# A nanobody interface on molybdopterin-guanine dinucleotide biosynthesis protein B

The target was molybdopterin-guanine dinucleotide biosynthesis protein B from Planifilum. The site combined an arginine-rich helix end, neighbouring loops and the C-terminal region. The binder was a 113-residue nanobody (VHH), numbered here sequentially rather than by an antibody scheme.

Target sequence: MLRWIPPVVQVVGYSNSGKTTLICRLIPLLARRGIRVGTLKHHAGALDLDRRGKDTWRHREAGARVVSIAAENQSAVWYREPRRMEELLTHYAGVDVVLAEGFKEADYPKLVVLREKEHAHLLERLTNIRAVVSWFPPDRPFFPWYGIDQVEAVAGEVLSVLRESNGDGFA

Starting nanobody: EVQLVESGGGVVQPGGSLRLSCVASRITVGKNWMAWYRQTPGNQRDWLATIKPDGRTNYADSVKGRFTVSRDNAKNTVYLQMNSLRPEDTALYYCRDILGDYWGQGTLVTVSS

All structures and binding changes were computed rather than measured, and reflect how a predictive model judged each variant's interface.

At the start, binder Trp33 in CDR1 lay against target Ile35 and Asp96 and hydrogen-bonded to target Asn166. In CDR2, Lys52 formed a salt bridge with target Asp96, while Asn58 linked target Gly34, Arg36 and Asp96. CDR3 placed Ile98 on target Arg33 and Leu99 on target Leu159, Leu162 and Arg163. Each step was compared with the template, the best design up to that point.

## CDR3 and its neighbours

With Asn32→Leu/Ile98→Trp, the first step, binding was predicted to be far poorer. Binder Asn32 had only grazed target Asn166, whereas Ile98 had rested on target Arg33 and bonded to it through the backbone. The variant could not be placed reliably. An indole may have been too bulky for position 98, but the two swaps were not separated.

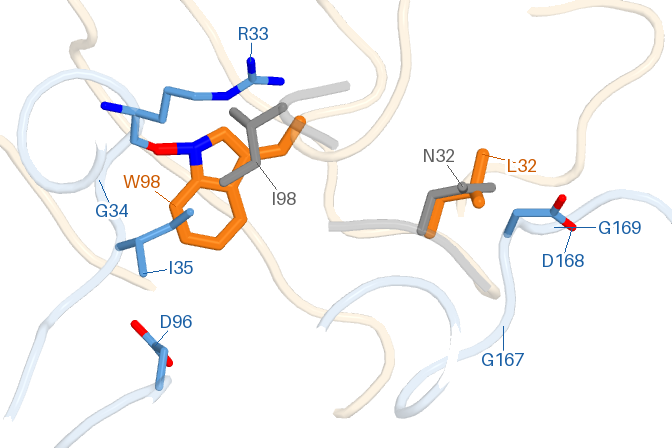
Ile98→Trp and Asn32→Leu near target Arg33, Ile35, Asp96 and Gly169, with old side chains gray, new ones orange and target residues blue. These views use one predicted model apiece and draw its polar contacts as dashes; a bond that most other predictions lack is treated as absent in the text.

Step 2 examined Gly100→Pro/Asp101→Tyr, and modelled binding was greatly diminished. Binder Gly100 and Asp101 had made only glancing contact with target Arg163 and Arg33, respectively, so lost contacts explained little. No dependable pose emerged. Proline may have restricted the loop, and tyrosine removed a negative charge near a basic surface.

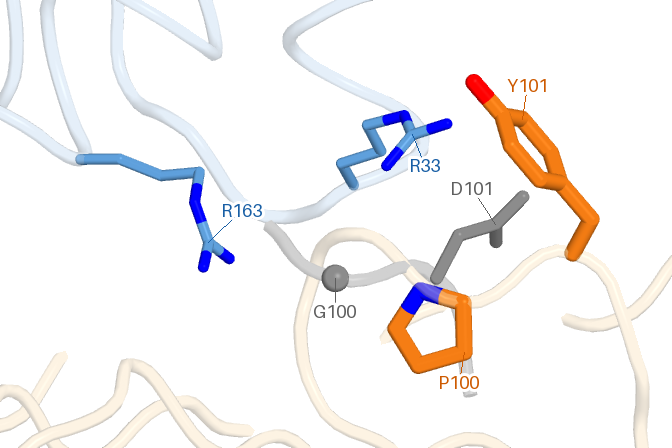
Asp101→Tyr and Gly100→Pro, laid onto the earlier design's pose, beside target Arg33 and Arg163.

For Asn58→Phe/Gly100→Asp, step 3, the prediction was much poorer binding. Binder Asn58 had hydrogen-bonded to the target's Gly34 backbone and to its Asp96, which a phenyl ring cannot do. That loss was a plausible cause, although the variant's position was uncertain and the new aspartate may also have contributed. The starting design remained the template.

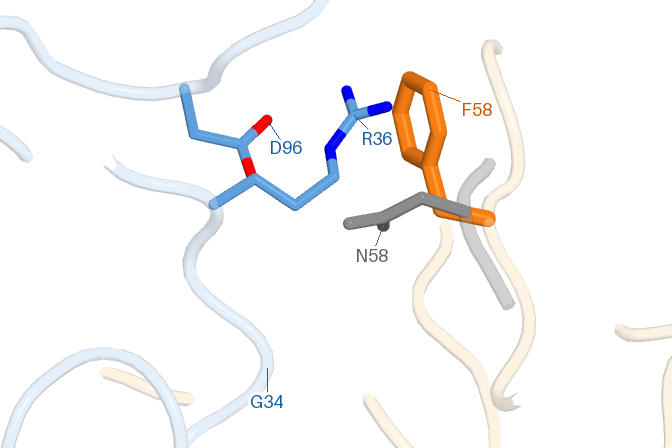
Asn58→Phe among target Gly34, Arg36 and Asp96.

## CDR2, CDR1 and the central contacts

In step 4, Pro53→Gln/Tyr59→Asp had a favorable computed effect on binding. Where binder Pro53 had brushed target Asn166, glutamine packed against it and formed a hydrogen bond. Binder Asp59 bonded through its backbone to target Arg36, whereas tyrosine had lacked a steady partner, and binder Trp33 gained contact with target Leu162. An acid may have suited the nearby arginine, but neither swap was isolated. Both entered the template.

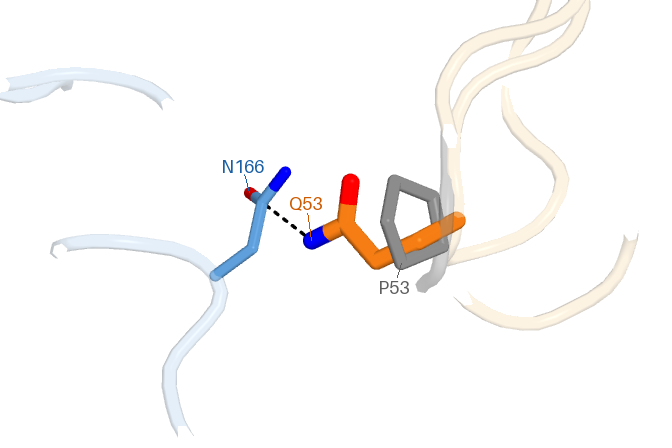
Pro53→Gln beside target Asn166.

In the Asn32→Ser/Asp59→Tyr variant of step 5, the binder's predicted hold was weaker. Binder Asn32 had lightly touched target Gly169 and Phe170, and Asp59 had supplied the backbone bond to target Arg36. The result was consistent with a useful role for aspartate, though the accompanying serine and an unresolved pose left this uncertain.

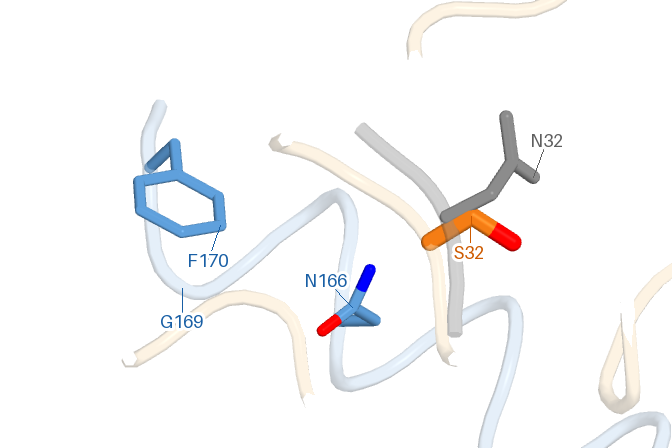
Asn32→Ser near target Asn166, Gly169 and Phe170.

With Asn32→Leu/Arg56→Trp, step 6, expected affinity was severely compromised. Binder Arg56 had lain against target Trp4, and Asn32 at the edge of the target's tail. Both polar residues became hydrophobic, and no convincing complex resulted. Every replacement of Asn32 had accompanied a loss, but always alongside another swap.

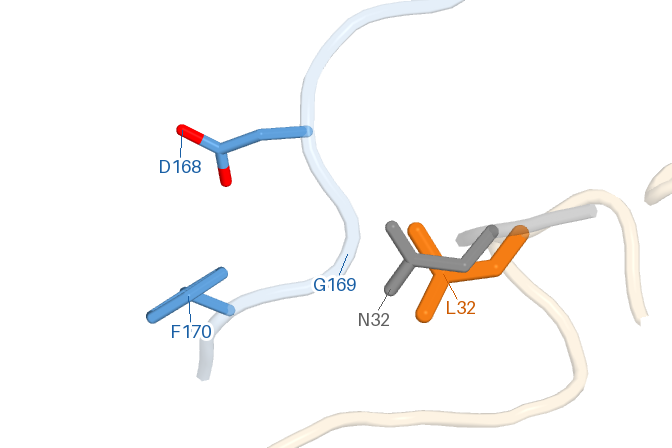
Asn32→Leu near target Asp168, Gly169 and Phe170.

When Trp33→Val/Ile98→Glu was made in step 7, binding was predicted to be far poorer. Binder Trp33 had spanned target Ile35, Asp96, Leu162 and Asn166, a surface that valine was probably too small to cover. Binder Ile98 had bonded through its backbone to target Arg33. Glutamate offered that arginine an opposite charge, yet the variant found no reliable placement.

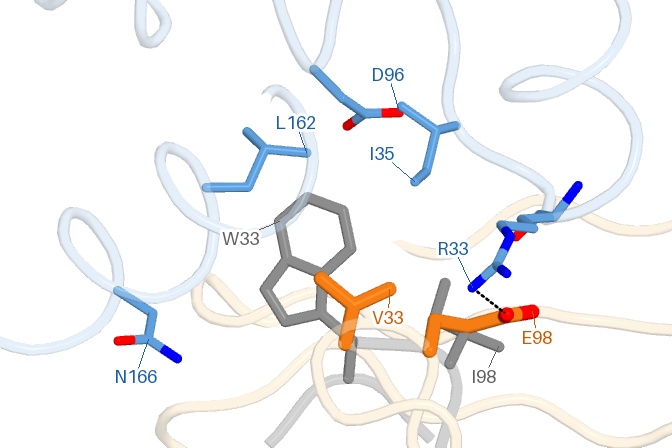
Trp33→Val and Ile98→Glu with target Arg33, Ile35, Asp96, Leu162 and Asn166.

Step 8 tested Asn58→Asp/Leu99→Asp, which sharply diminished modelled binding. Binder Leu99 had rested on target Leu162 and Arg163, while Asn58 had bonded to target Gly34 and Asp96. With no trustworthy pose, the explanation was an inference: one aspartate brought charge to a partly hydrophobic patch, and the other replaced a hydrogen-bond donor with an acid beside target Asp96. The step 4 template was retained.

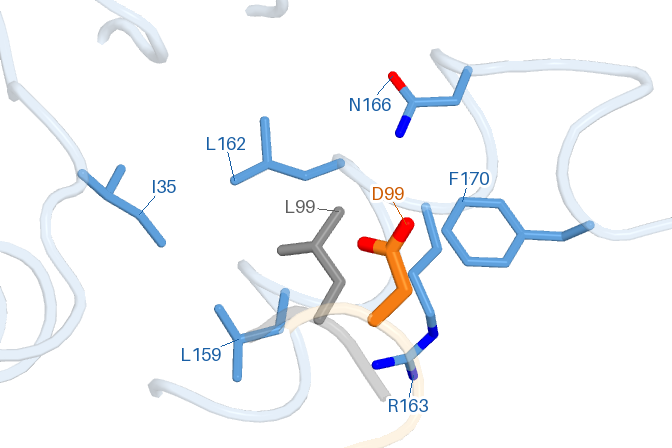
Leu99→Asp, laid onto the earlier design's pose, among target Ile35, Leu159, Leu162 and Arg163.

## The target's tail and flanking arginines

The prediction for Thr28→Ile/Gly100→Trp, step 9, was improved binding. Neither old residue had held a steady contact in the template. Binder Ile28 now lay along target Gly169, Phe170 and Ala171, with a backbone-to-backbone hydrogen bond to the glycine, and Trp100 packed against target Arg163 and Phe170. Binder Arg26 also paired with the backbone of target Ala171 and Ile98 reached target Ile35, although Arg56 left target Trp4. The larger nonpolar side chains appeared to hold the tail between CDR1 and CDR3. Both were carried forward.

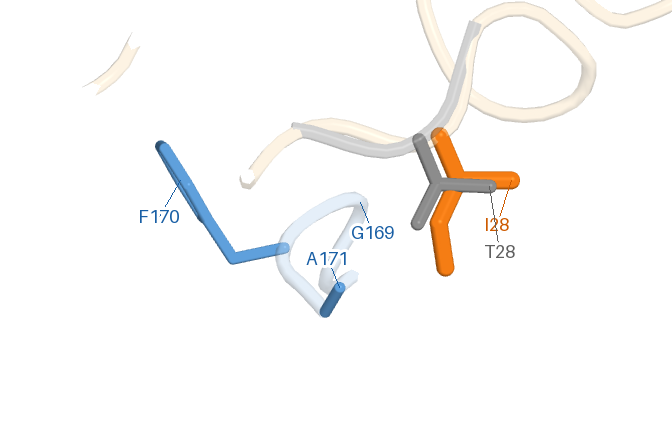
Thr28→Ile alongside target Gly169, Phe170 and Ala171.

In step 10, the computed effect of Trp100→Glu/Asp101→Gln was strongly unfavorable. Binder Glu100 gained a salt bridge to target Arg163 and a backbone bond to target Arg33, but lacked tryptophan's contact with target Phe170. Binder Gln101 made a hydrogen bond to target Arg33 where aspartate had formed a salt bridge. Among other shifts, binder Trp33 lost target Ile35. The new polar contacts apparently could not repay the lost packing and charge pairing.

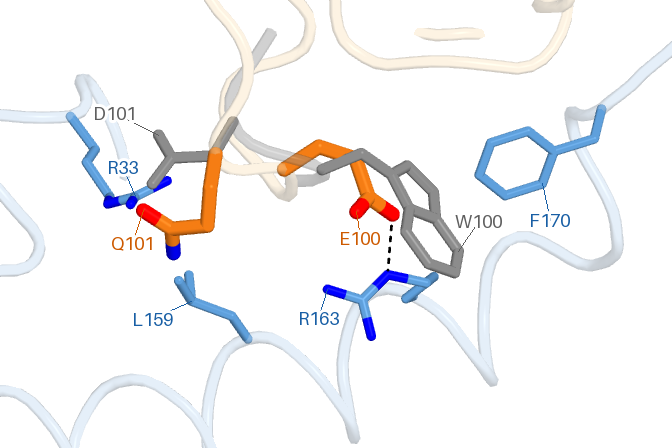
Trp100→Glu and Asp101→Gln with target Arg33, Leu159, Arg163 and Phe170.

In the Arg56→Tyr/Asp101→Lys variant of step 11, the modelled hold on the target was weaker. In the template, binder Arg56 had formed a salt bridge with target Asp96, and Asp101 another with target Arg33. Neither replacement kept a steady contact, and binder Trp33 and Ile98 both lost their packing with target Ile35. Lysine may have been repelled by the target arginine, though either broken pair could have mattered.

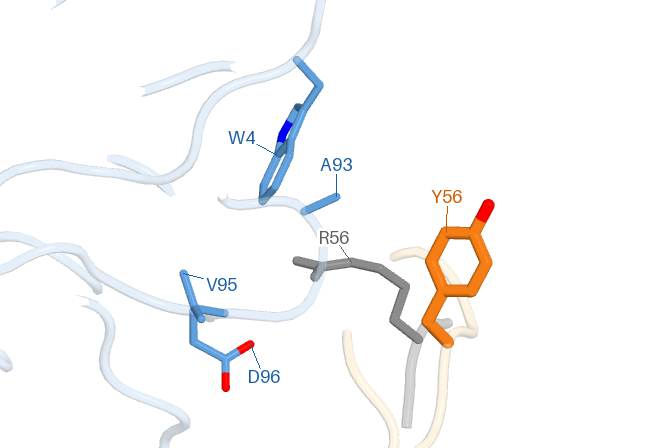
Arg56→Tyr near target Trp4, Ala93, Val95 and Asp96.

For Arg56→Lys/Leu99→Tyr, step 12, predicted affinity was heavily compromised. Binder Leu99 had fitted against target Leu162 and Arg163, with a backbone bond to the latter. Lysine preserved the charge that Arg56 had presented to target Asp96, so tyrosine's bulk was the likelier difficulty, but no dependable structure was available to confirm this.

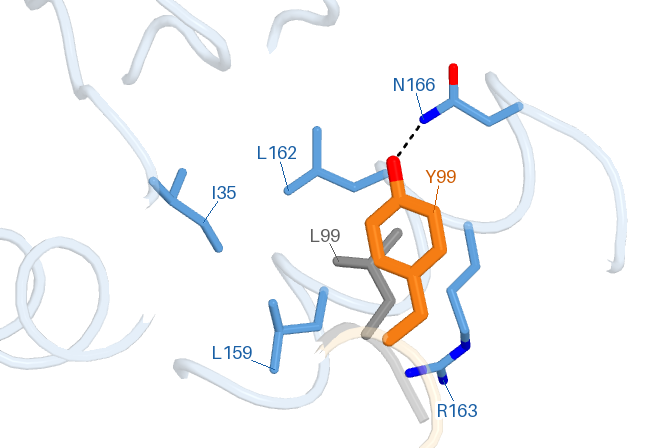
Leu99→Tyr among target Ile35, Leu159, Leu162, Arg163 and Asn166.

Once Asn58→Ser/Leu99→Gly was introduced in step 13, binding was expected to be far poorer. Glycine removed the side chain that had met target Leu162 and Arg163, and serine may have been too short to reproduce asparagine's contacts with target Gly34 and Arg36. The pose was again uncertain, and the step 9 template stood.

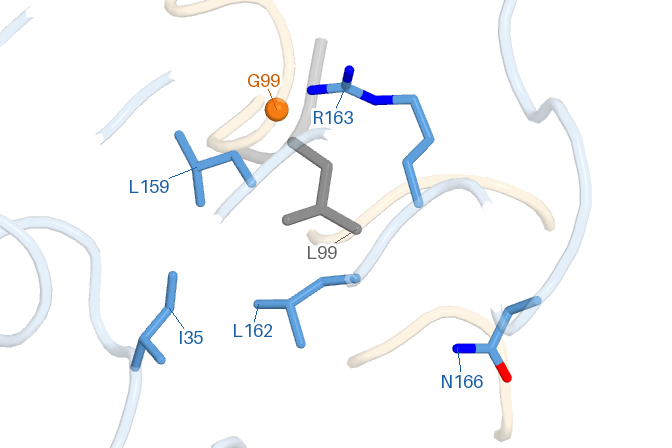
Leu99→Gly facing target Ile35, Leu159, Leu162, Arg163 and Asn166.

## The surface around target Gly34

Step 14 examined Thr50→Val/Gln53→Pro, and predicted binding was enhanced. Binder Thr50 had only skimmed target Arg33 and Gly34, whereas valine, with a methyl in place of the hydroxyl, settled against that glycine. Binder Asn58 also gained a hydrogen bond to target Arg36. Restoring Pro53 gave up the bond to target Asn166, and binder Trp33 lost packing with target Leu162 and Asn166, so those contacts seemed dispensable here. Both swaps entered the template.

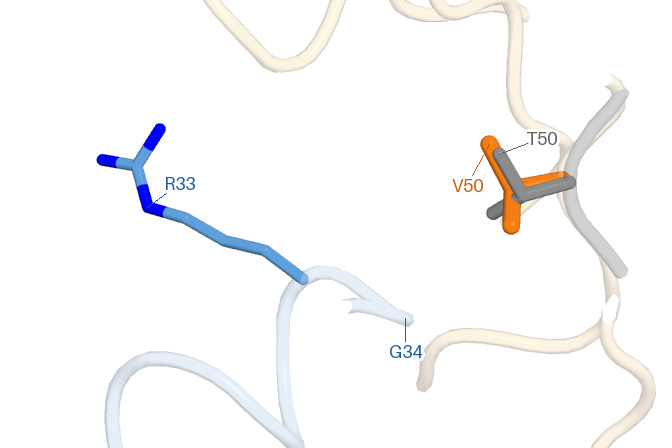
Thr50→Val beside target Arg33 and Gly34.

For Val50→Thr/Trp100→Gly, step 15, the computed result was much poorer binding. Binder position 50 returned to marginal contact with target Gly34, and Gly100 only grazed target Arg163, losing target Phe170 altogether. Binder Asp101 also lost its salt bridge to target Arg33, and Tyr102 its contact with target Phe170. Tryptophan may therefore have helped organize CDR3, although the two reversions were not separated.

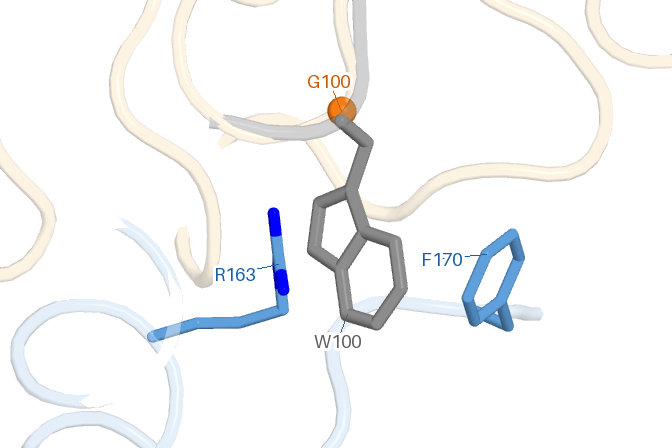
Trp100→Gly beside target Arg163 and Phe170.

## The assembled interface

The best design was that of step 14, which was predicted to bind far better than the start and had a confidently modelled interface. Its net changes were Thr28→Ile/Thr50→Val/Tyr59→Asp/Gly100→Trp.

Final nanobody: EVQLVESGGGVVQPGGSLRLSCVASRIIVGKNWMAWYRQTPGNQRDWLAVIKPDGRTNDADSVKGRFTVSRDNAKNTVYLQMNSLRPEDTALYYCRDILWDYWGQGTLVTVSS

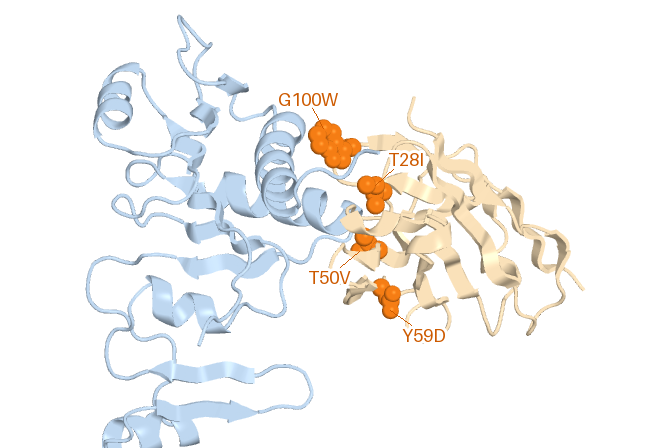
The final complex, with the target pale blue, the binder pale orange and side chains that differ from the start shown as orange spheres.

The predictions favored a closely fitted nonpolar centre: binder Trp33 and Ile98 on target Ile35, a leucine at binder position 99 against target Leu159, Leu162 and Arg163, and a small hydrophobic residue at position 50 over target Gly34. They also favored enclosing target Phe170 with an aliphatic side chain at binder position 28 and a large aromatic one at 100, while CDR1 paired with the tail's backbone. The preferred polar groups were an amide at binder position 58 for target Gly34, Arg36 and Asp96, and an acid at 101 for target Arg33. Binder Lys52, never varied, paired with target Asp96, while Asp59 was retained without a steady final contact.

Because swaps came in pairs, these individual preferences remained inferences. The predictions disfavored designs that shrank binder Trp33 or Trp100, replaced Asn32, Arg56, Asn58 or Ile98, removed the acid at 101, or made position 99 charged, aromatic or empty.